Researcher: The starting design is a nanobody against an anti-sigma factor antagonist from Streptomycetaceae.

Target: MSPYLRTRTIDGCVVAELSGEIDIVAAMEITPPLDALTRAPGPGLVVDLEPVDFIDCSGLSVLCRVRSRVRGNGGQVQFVCSRPPTLKVLRATGLLNAFRPVPSVYEALARIGRP

Starting binder: QVQLQESGGGLVQAGGSLRLSCTTSGFTFSNAFLSWFRQAPGEEREFVGAIMWGDGTKDYADSVKGRFTISRDNAKNTFYLQMNSLKTEDTAVYYCARFVRRSGGDFEQVWGQGTQVTVSS

Co-folded model of the target and the binder:
């Protein structure tokens, strides 16, 4: 449906994959399904940013919203990002240390399984 | 030109509270990501928390969640960091920042000059 968000399940955890340019239009489209995924406690959520080409403040707000909602219900969220341009955005906005992204979905899944 | 100025820092006993203010002298919050950061001597600048103007979304660093609250007063062009249950580890220079990135553009960022918060045991 949305070109910006694809979800799948791996080892009982939901992987939300973001793609393309995550601006105000994308943010409006992906917020409702991401809210649904984060409404209640779950086994874990991986947010995969590898297919993201561009992200602005609207996109960052969506990421912060996801993180805040998951943490608010006691769940775990892990971010996946290895691409230098996206990492530079996270570093410039100070979110790198808050998000602590890992380079692969498999590494994110391993972290969610840890107590 | 957007400019930011922090105020409200000072010396406080552990367990106490302070409220920091960040005042802007240019207006355009509608698409801005507004944040608080802190930096202790010899440390890297650390994210404390953020508020997205449009929808009021807030997020906080793990180290301050539940103790710190960000809010905004539109009439005063000011946003705040309410710090409760302060610990000596919260001692730092606190900065506010504004981030904007328009489609096709680079990130634009504005930083305040900082205000010292010292928490004594």
């Amino acid at each position: 449906m949305s070109p910006y968000l694809r979800t799948r399940t791996i080892d009982g955890c939901v992987v939300a994959e973001l793609s393309g340019e995550i601006d105000i239009v994308a943010a409006m489209e992906i917020t409702p399904p991401l809210d649904a995924l984060t409404r209640a406690p779950g086994p874990g959520l991986v947010v995969d940013l590898e297919p993201v080409d561009f992200i602005d403040c609207s996109g960052l707000s969506v990421l912060c919203r996801v993180r805040s909602r998951v943490r608010g219900n006691g769940g775990q969220v892990q971010f996946v990002c290895s691409r230098p341009p996206t990492l530079k955005v996270l570093r410039a906005t100070g979110l790198l240390n808050a998000f602590r992204p890992v380079p692969s979905v498999y590494e994110a899944l391993a972290r969610i399984g840890r107590p | 030109q957007v400019q930011l100025q922090e105020s409200g820092g000072g010396l406080v006993q552990a367990g106490g509270s302070l409220r920091l203010s960040c005042t802007t002298s240019g207006f355009t919050f509608s698409n801005a990501f507004l944040s608080w950061f802190r930096q202790a001597p010899g440390e890297e600048r650390e994210f404390v928390g953020a508020i997205m103007w449009g929808d009021g979304t807030k997020d906080y660093a793990d180290s301050v969640k539940g103790r710190f609250t960000i809010s905004r007063d539109n009439a005063k062009n000011t946003f705040y960091l309410q710090m409760n249950s302060l610990k000596t580890e919260d001692t730092a220079v606190y900065y506010c920042a504004r981030f904007v990135r328009r489609s096709g553009g680079d990130f634009e960022q504005v930083w305040g000059q900082g205000t010292q918060v010292t928490v004594s045991s």

How does it sit, numbering each chain sequentially rather than by antibody convention?

Modeller: None of these binders has been made or tested; structures and outcomes alike are predictions. Binder Phe33, Phe37, Phe47, Phe99 and Phe107 cover a largely nonpolar target surface including Cys57, Leu60, Val89, Thr93 and Leu95. On one flank, binder Asp59 and Asp62 form salt bridges with target Arg67 and Arg71. On the other, binder Arg101 hydrogen-bonds to the backbone of target Ile55.

Researcher: Do the binder mutations Phe33 to Trp, Asp59 to Gln and Arg102 to Val make the association less stable?

Modeller: Yes, predicted association is far less stable, with no reliable pose. Trp may crowd target Cys57, Cys64 and Leu95, while Gln lacks the charge that paired with the target arginines. No single mutation can be blamed.

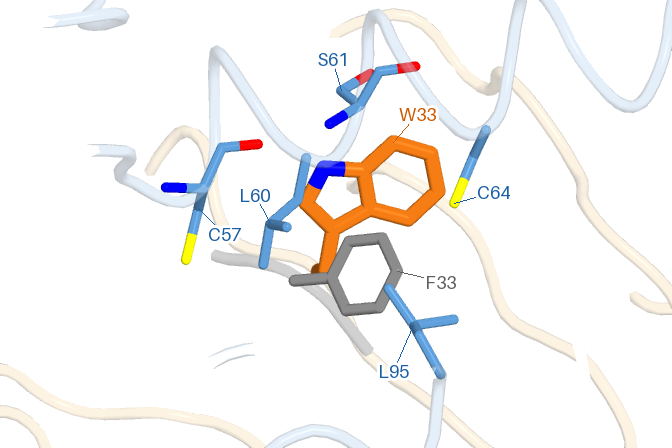
Binder Phe33 to Trp, overlaid on the earlier pose, with the old side chain gray, the new orange, and target residues including Cys57, Cys64 and Leu95 blue. Throughout, dashed lines are the polar contacts of just the one model drawn; some don't hold up in repeat predictions, and the text doesn't count them.

Researcher: Where does Phe33 to Ile alone land relative to the start?

Modeller: Far below it, with no dependable placement predicted. Ile is hydrophobic too, so shape probably matters: branching near the backbone may fit poorly where the ring lay.

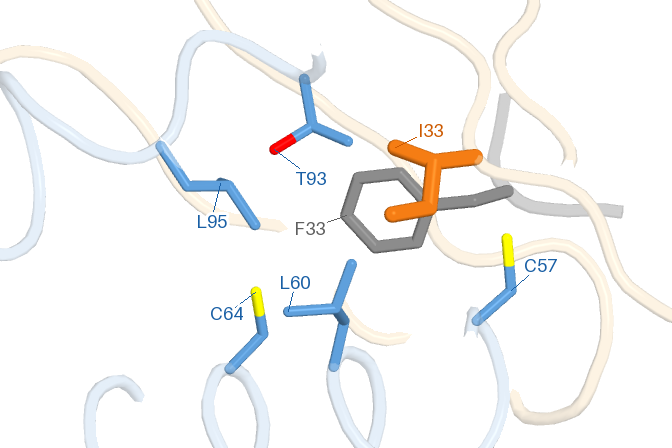
Binder Phe33 to Ile beside target Cys57, Cys64 and Leu95.

Researcher: With Phe99 to Leu and Gly105 to Tyr, does the binder hold on as well?

Modeller: No, it is predicted to hold far less well, and its position becomes uncertain. Binder Phe99 rested on target Ala92 and Thr93, while Gly105 had no lasting contact. Losing the ring is a plausible cause.

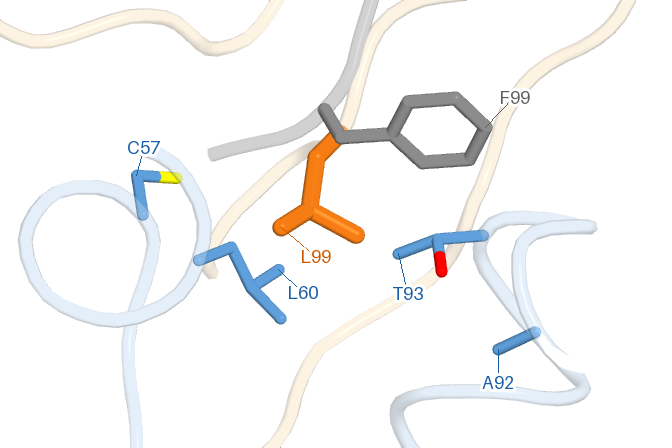
Binder Phe99 to Leu beside target Ala92 and Thr93.

Researcher: Does Asp59 to Glu destabilize the association?

Modeller: No, computed association becomes more stable, and this becomes the working design. Glu keeps the salt bridge to target Arg67, gives up Arg71 and reaches Leu95. Binder Ser35 also gains a hydrogen bond to target Thr93's backbone, so the longer acid may help by reseating the interface.

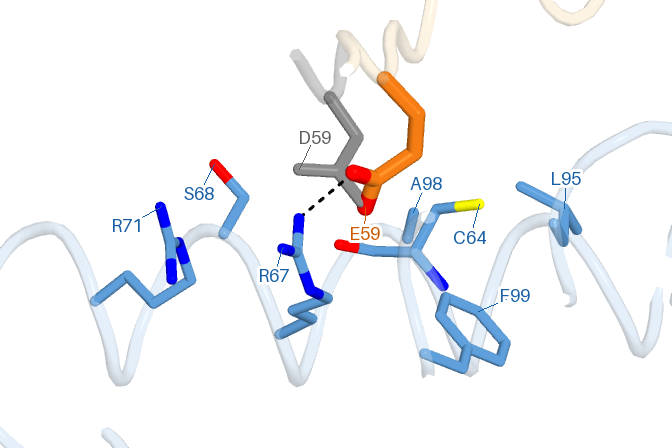
Binder Asp59 to Glu beside target Arg67, Arg71 and Leu95.

Researcher: Where do Met52 to Phe, Thr57 to Val and Arg101 to Tyr land?

Modeller: Far below the working design in the predictions. Phe52 keeps methionine's partners, Val57 loses a hydrogen bond to target Ser61, and Tyr101 retains the one to target Ile55. Removing a positive charge near target Asp56 might hurt, but the contacts hardly explain so large a drop.

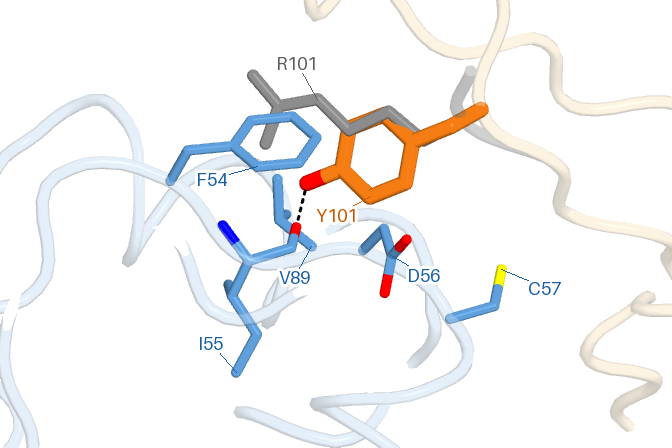
Binder Arg101 to Tyr beside target Phe54, Ile55 and Asp56.

Researcher: Does a variant with Met52 to Phe, Lys58 to Thr and Phe107 to Tyr still hold on as well?

Modeller: Yes, and even better as modelled, so all three carry forward. Phe52 adds target Ser58 to its contacts with Cys57 and Ser61, perhaps because a ring covers more helix. Binder Thr58 has no regular partner, and Tyr107 keeps target Lys88 and Ala92 but loses Val89. The credit cannot be divided.

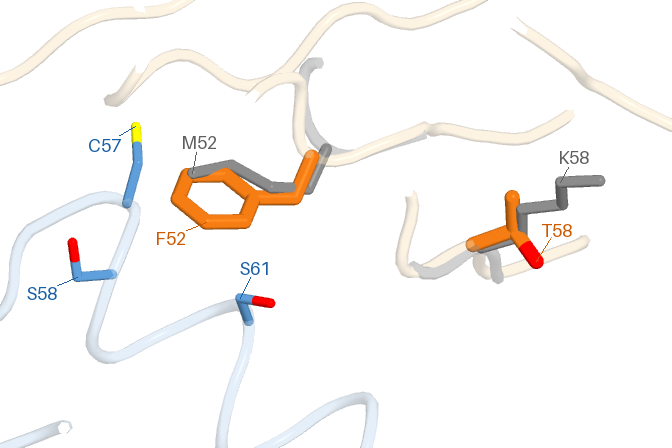
Binder Met52 to Phe and Lys58 to Thr, with target Cys57, Ser58 and Ser61.

Researcher: Does Gln109 to Trp make the complex less stable?

Modeller: Yes, far less stable in the prediction, which finds no convincing arrangement. Gln109 hydrogen-bonded to the backbone of target Ala92, and a bulky, rigid indole probably cannot substitute for that flexible amide.

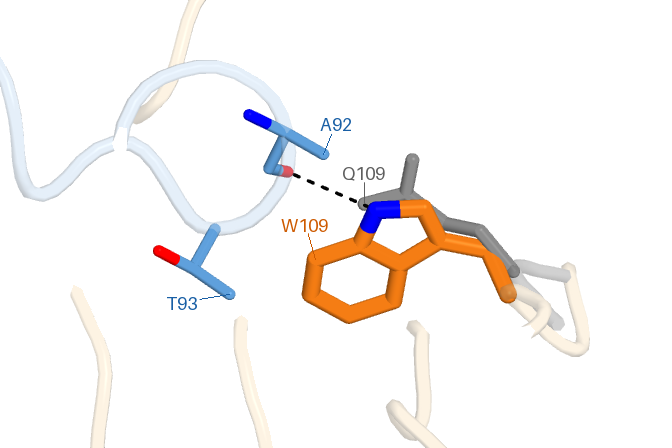
Binder Gln109 to Trp beside target Ala92 and Thr93.

Researcher: Where does the step combining Phe52 to Asn, Glu59 to Arg and Gln109 to Leu land?

Modeller: Far below the working design, without a trustworthy predicted pose. Each could contribute: Asn removes the ring from the target helix, Arg puts a like charge beside target Arg67, and Leu's side chain cannot hydrogen-bond to target Ala92.

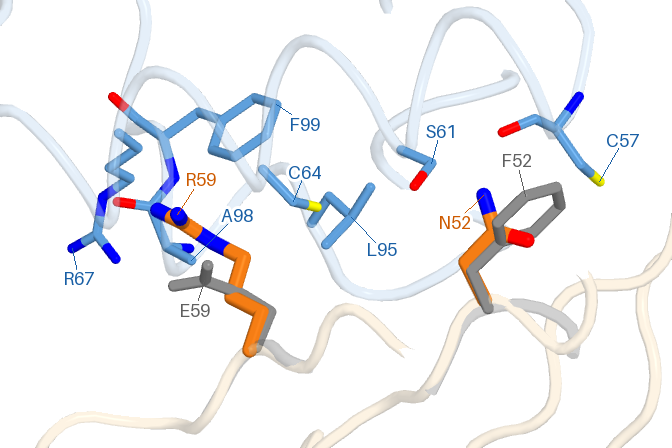
Binder Glu59 to Arg and Phe52 to Asn, overlaid on the earlier pose, with target Cys57, Ser61 and Arg67.

Researcher: With Ser35 to Thr, Phe52 to Lys and Arg101 to Phe, is the hold as good?

Modeller: No, it is expected to be much weaker, and the pose is unresolved. Previously Ser35 bonded to target Thr93, Phe52 covered target Cys57, and Arg101 lay against target Asp56. Extra branching, a buried charge or a lost charge could each be responsible.

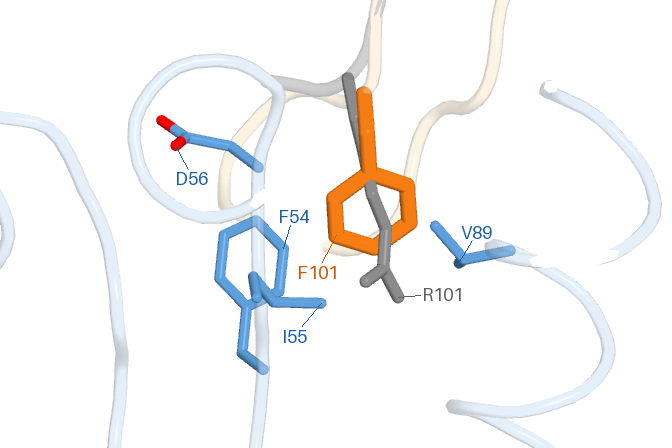
Binder Arg101 to Phe, overlaid on the earlier pose, with target Phe54, Asp56 and Val89.

Researcher: Do Asn31 to Thr, Phe99 to Leu and Val100 to Glu destabilize the association?

Modeller: Yes, predicted stability falls. Thr31 loses hydrogen bonds to target Asp56 and Ser58. Leu99 keeps target Thr93 but lets go of Cys57, Val89 and Ala92, and Glu100 finds no partner. Both polar and nonpolar losses probably count.

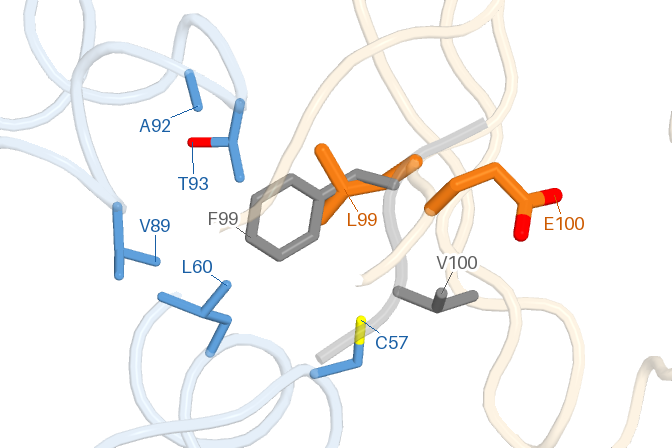
Binder Phe99 to Leu and Val100 to Glu, with target Cys57, Val89 and Thr93.

Researcher: Where does Ala32 to Arg land?

Modeller: Far below the working design, with no clear predicted placement. Ala32 only grazed target Cys57, so lost contacts explain little; there may be no room for a long, charged side chain.

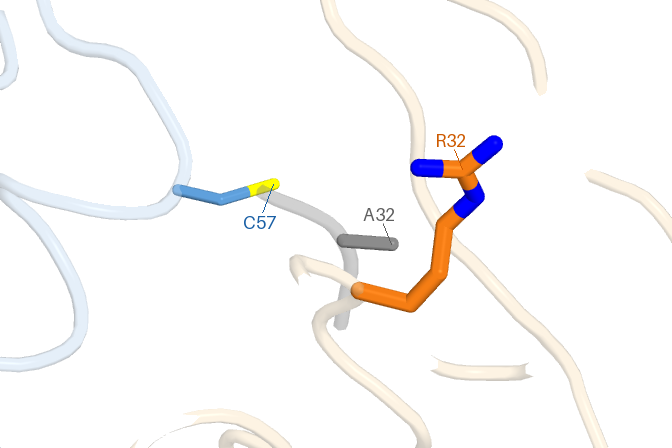
Binder Ala32 to Arg beside target Cys57.

Researcher: Does the binder hold as well with Asn31 to Leu, Phe99 to Tyr and Gly105 to Val?

Modeller: No, its computed hold is far weaker. Leu31 forfeits the hydrogen bonds to target Asp56 and Ser58. Tyr99 trades target Cys57 and Ala92 for Leu60, possibly burying its hydroxyl unfavorably. Val105 meets target Phe54, apparently without compensating.

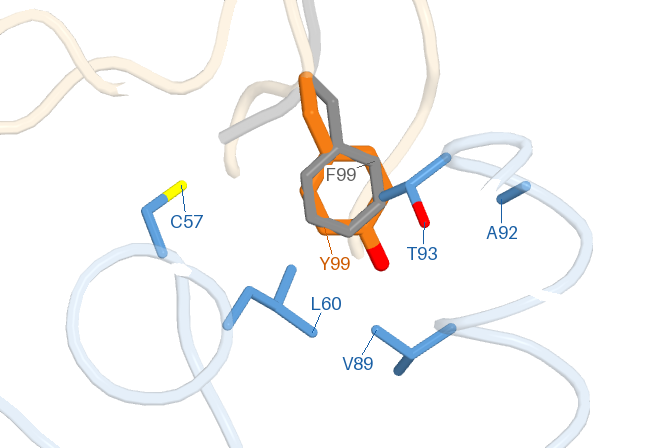
Binder Phe99 to Tyr beside target Leu60, Val89 and Thr93.

Researcher: Does Phe52 to Leu alone make the association less stable?

Modeller: Yes, much less stable as modelled. Leu keeps target Ser61 but loses Cys57 and Ser58, and binder Asn31 loses its bond to target Asp56. Leu may lack the reach of either Phe or the original Met.

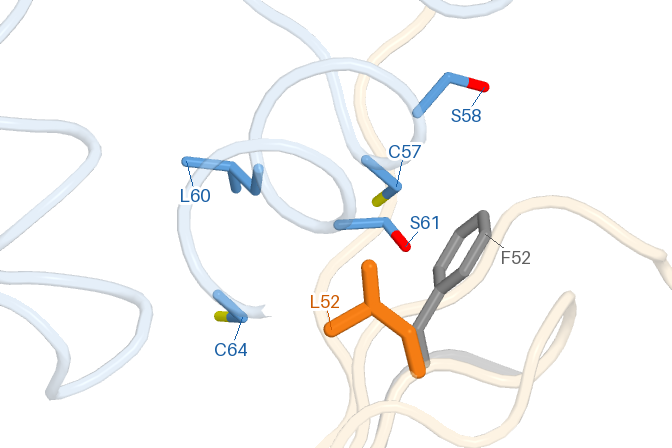
Binder Phe52 to Leu beside target Cys57, Ser58 and Ser61.

Researcher: Where does Phe33 to Met with Gly104 to Arg land?

Modeller: Above the working design in the predictions, so both are kept. Flexible Met33 lies on target Thr93 and Leu95, while binder Phe52 takes over target Leu60 and Cys64 from the old ring. Where glycine only brushed target Phe54, Arg104 forms a salt bridge with target Glu21. Either change could explain the gain, which comes despite binder Ser35 losing its hydrogen bond.

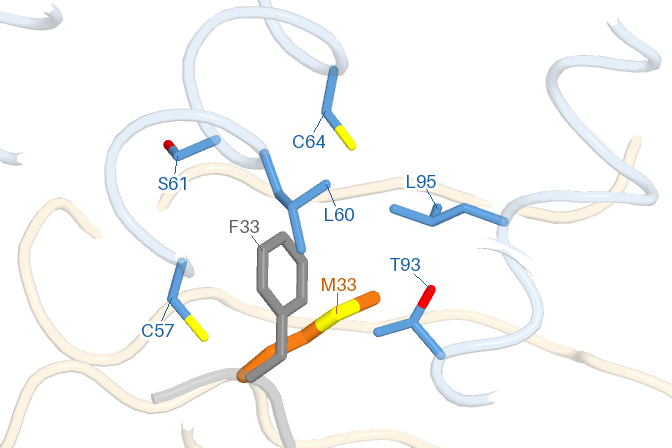
Binder Phe33 to Met beside target Leu60, Cys64, Thr93 and Leu95.

Researcher: Is the hold as good after Met33 to Phe, Asp55 to Gly and Gln109 to Thr?

Modeller: No, it is predicted to be weaker. Phe33 reclaims target Leu60 and Cys64 from binder Phe52. Gly55 loses a hydrogen bond to target Ser61, and the shorter Thr109 loses one to target Ala92, so this step cannot separate Met from Phe.

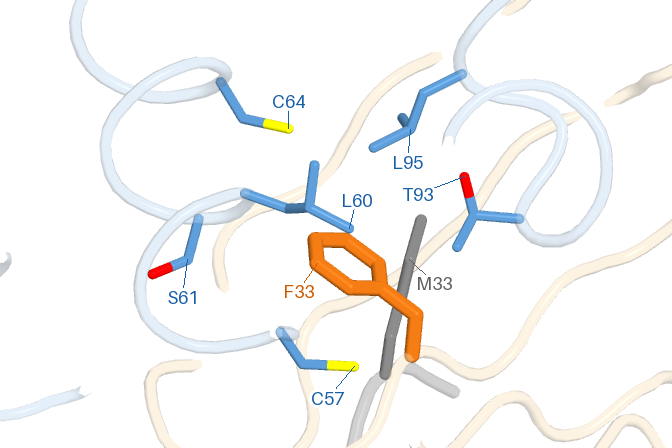
Binder Met33 to Phe beside target Leu60, Cys64 and Leu95.

Researcher: Do Thr57 to Val, Glu59 to Asp and Gly105 to Tyr destabilize the complex?

Modeller: No, predicted stability rises, and all three join the working design. Val57 exchanges a hydrogen bond to target Ser61 for packing against Arg65. Asp59 again pairs with both target Arg67 and Arg71, and binder Phe47 regains target Leu95 and Ala98. Tyr105 makes no consistent contact. Since Glu was favored earlier, the preferred acid may depend on its neighbors.

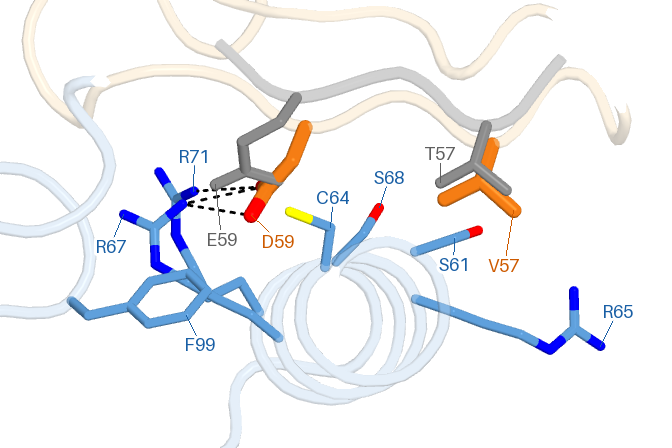
Binder Glu59 to Asp and Thr57 to Val, with target Arg65, Arg67 and Arg71.

Researcher: Where does Val57 to Ile land?

Modeller: About on par in the predictions, so Val stays. Both touch target Cys64 and Arg65, and the extra carbon seems to add nothing.

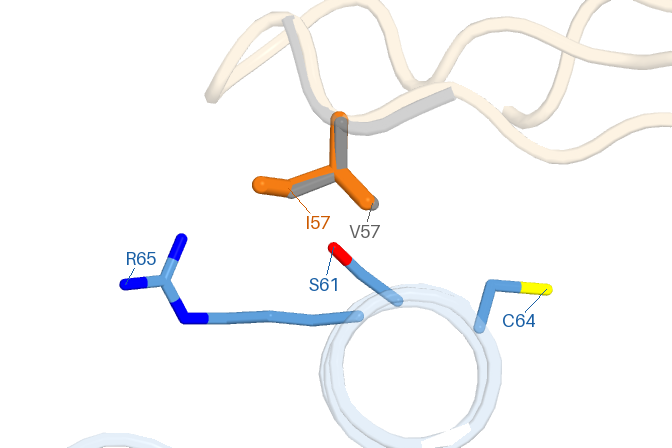
Binder Val57 to Ile beside target Cys64 and Arg65.

Researcher: With Ala32 to Gly, Met33 to Asn and Phe52 to Thr, does it still hold as well?

Modeller: No, the expected hold is far weaker, and no settled pose emerges. Smaller polar residues probably cannot replace Met33 on target Leu95 or Phe52 on target Leu60 and Cys64, and glycine may loosen the binder's loop.

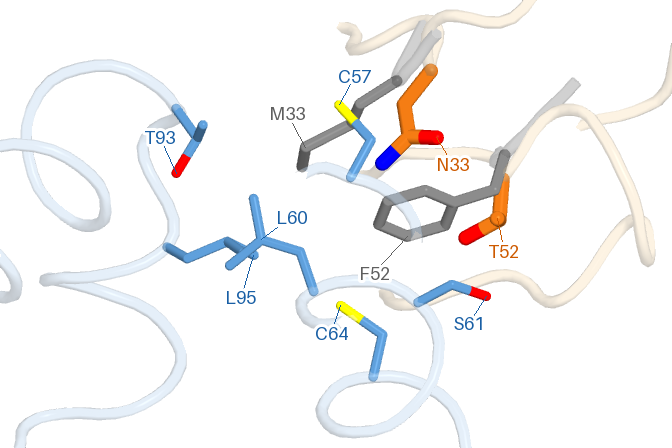
Binder Met33 to Asn and Phe52 to Thr, overlaid on the earlier pose, with target Leu60, Cys64 and Leu95.

Researcher: Which design is best overall?

Modeller: The one carrying Phe33 to Met, Met52 to Phe, Thr57 to Val, Lys58 to Thr, Gly104 to Arg, Gly105 to Tyr and Phe107 to Tyr. It is predicted to be far better than the start, with a confidently modelled interface.

Its sequence: QVQLQESGGGLVQAGGSLRLSCTTSGFTFSNAMLSWFRQAPGEEREFVGAIFWGDGVTDYADSVKGRFTISRDNAKNTFYLQMNSLKTEDTAVYYCARFVRRSRYDYEQVWGQGTQVTVSS

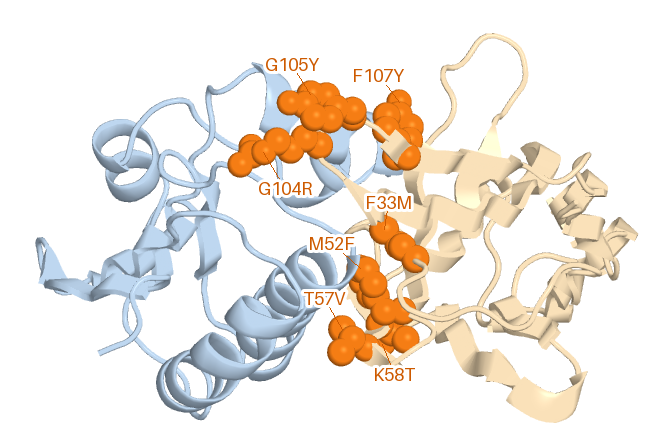
The whole final complex, with the target pale blue, the binder pale orange and side chains that differ from the start as orange spheres.

Researcher: What does this target want from a binder?

Modeller: The predictions favor a closely fitted nonpolar center: binder Phe52 on the target helix from Cys57 to Cys64, binder Met33 and Phe47 on target Leu95, and binder Phe99 on target Cys57 and Thr93. Val and Ile serve equally at binder position 57.

Around that center, they favor acids at binder positions 59 and 62 facing target Arg67 and Arg71, and binder Arg104 facing target Glu21. They also retain hydrogen bonds from binder Asp55, Arg101 and Gln109 to target Ser61 and the Ile55 and Ala92 backbones, respectively. Many of these preferences rest on combined mutations or on contacts alone.

The clearest things to avoid in the binder, each unfavorable by itself, are Arg32, Ile33, Leu52 and Trp109. Variants replacing binder Asn31, Phe99 or Arg101 also fare worse, though always alongside other mutations. The predictions suggest that hydrophobicity alone is not enough here: side chains also need suitable shape and reach.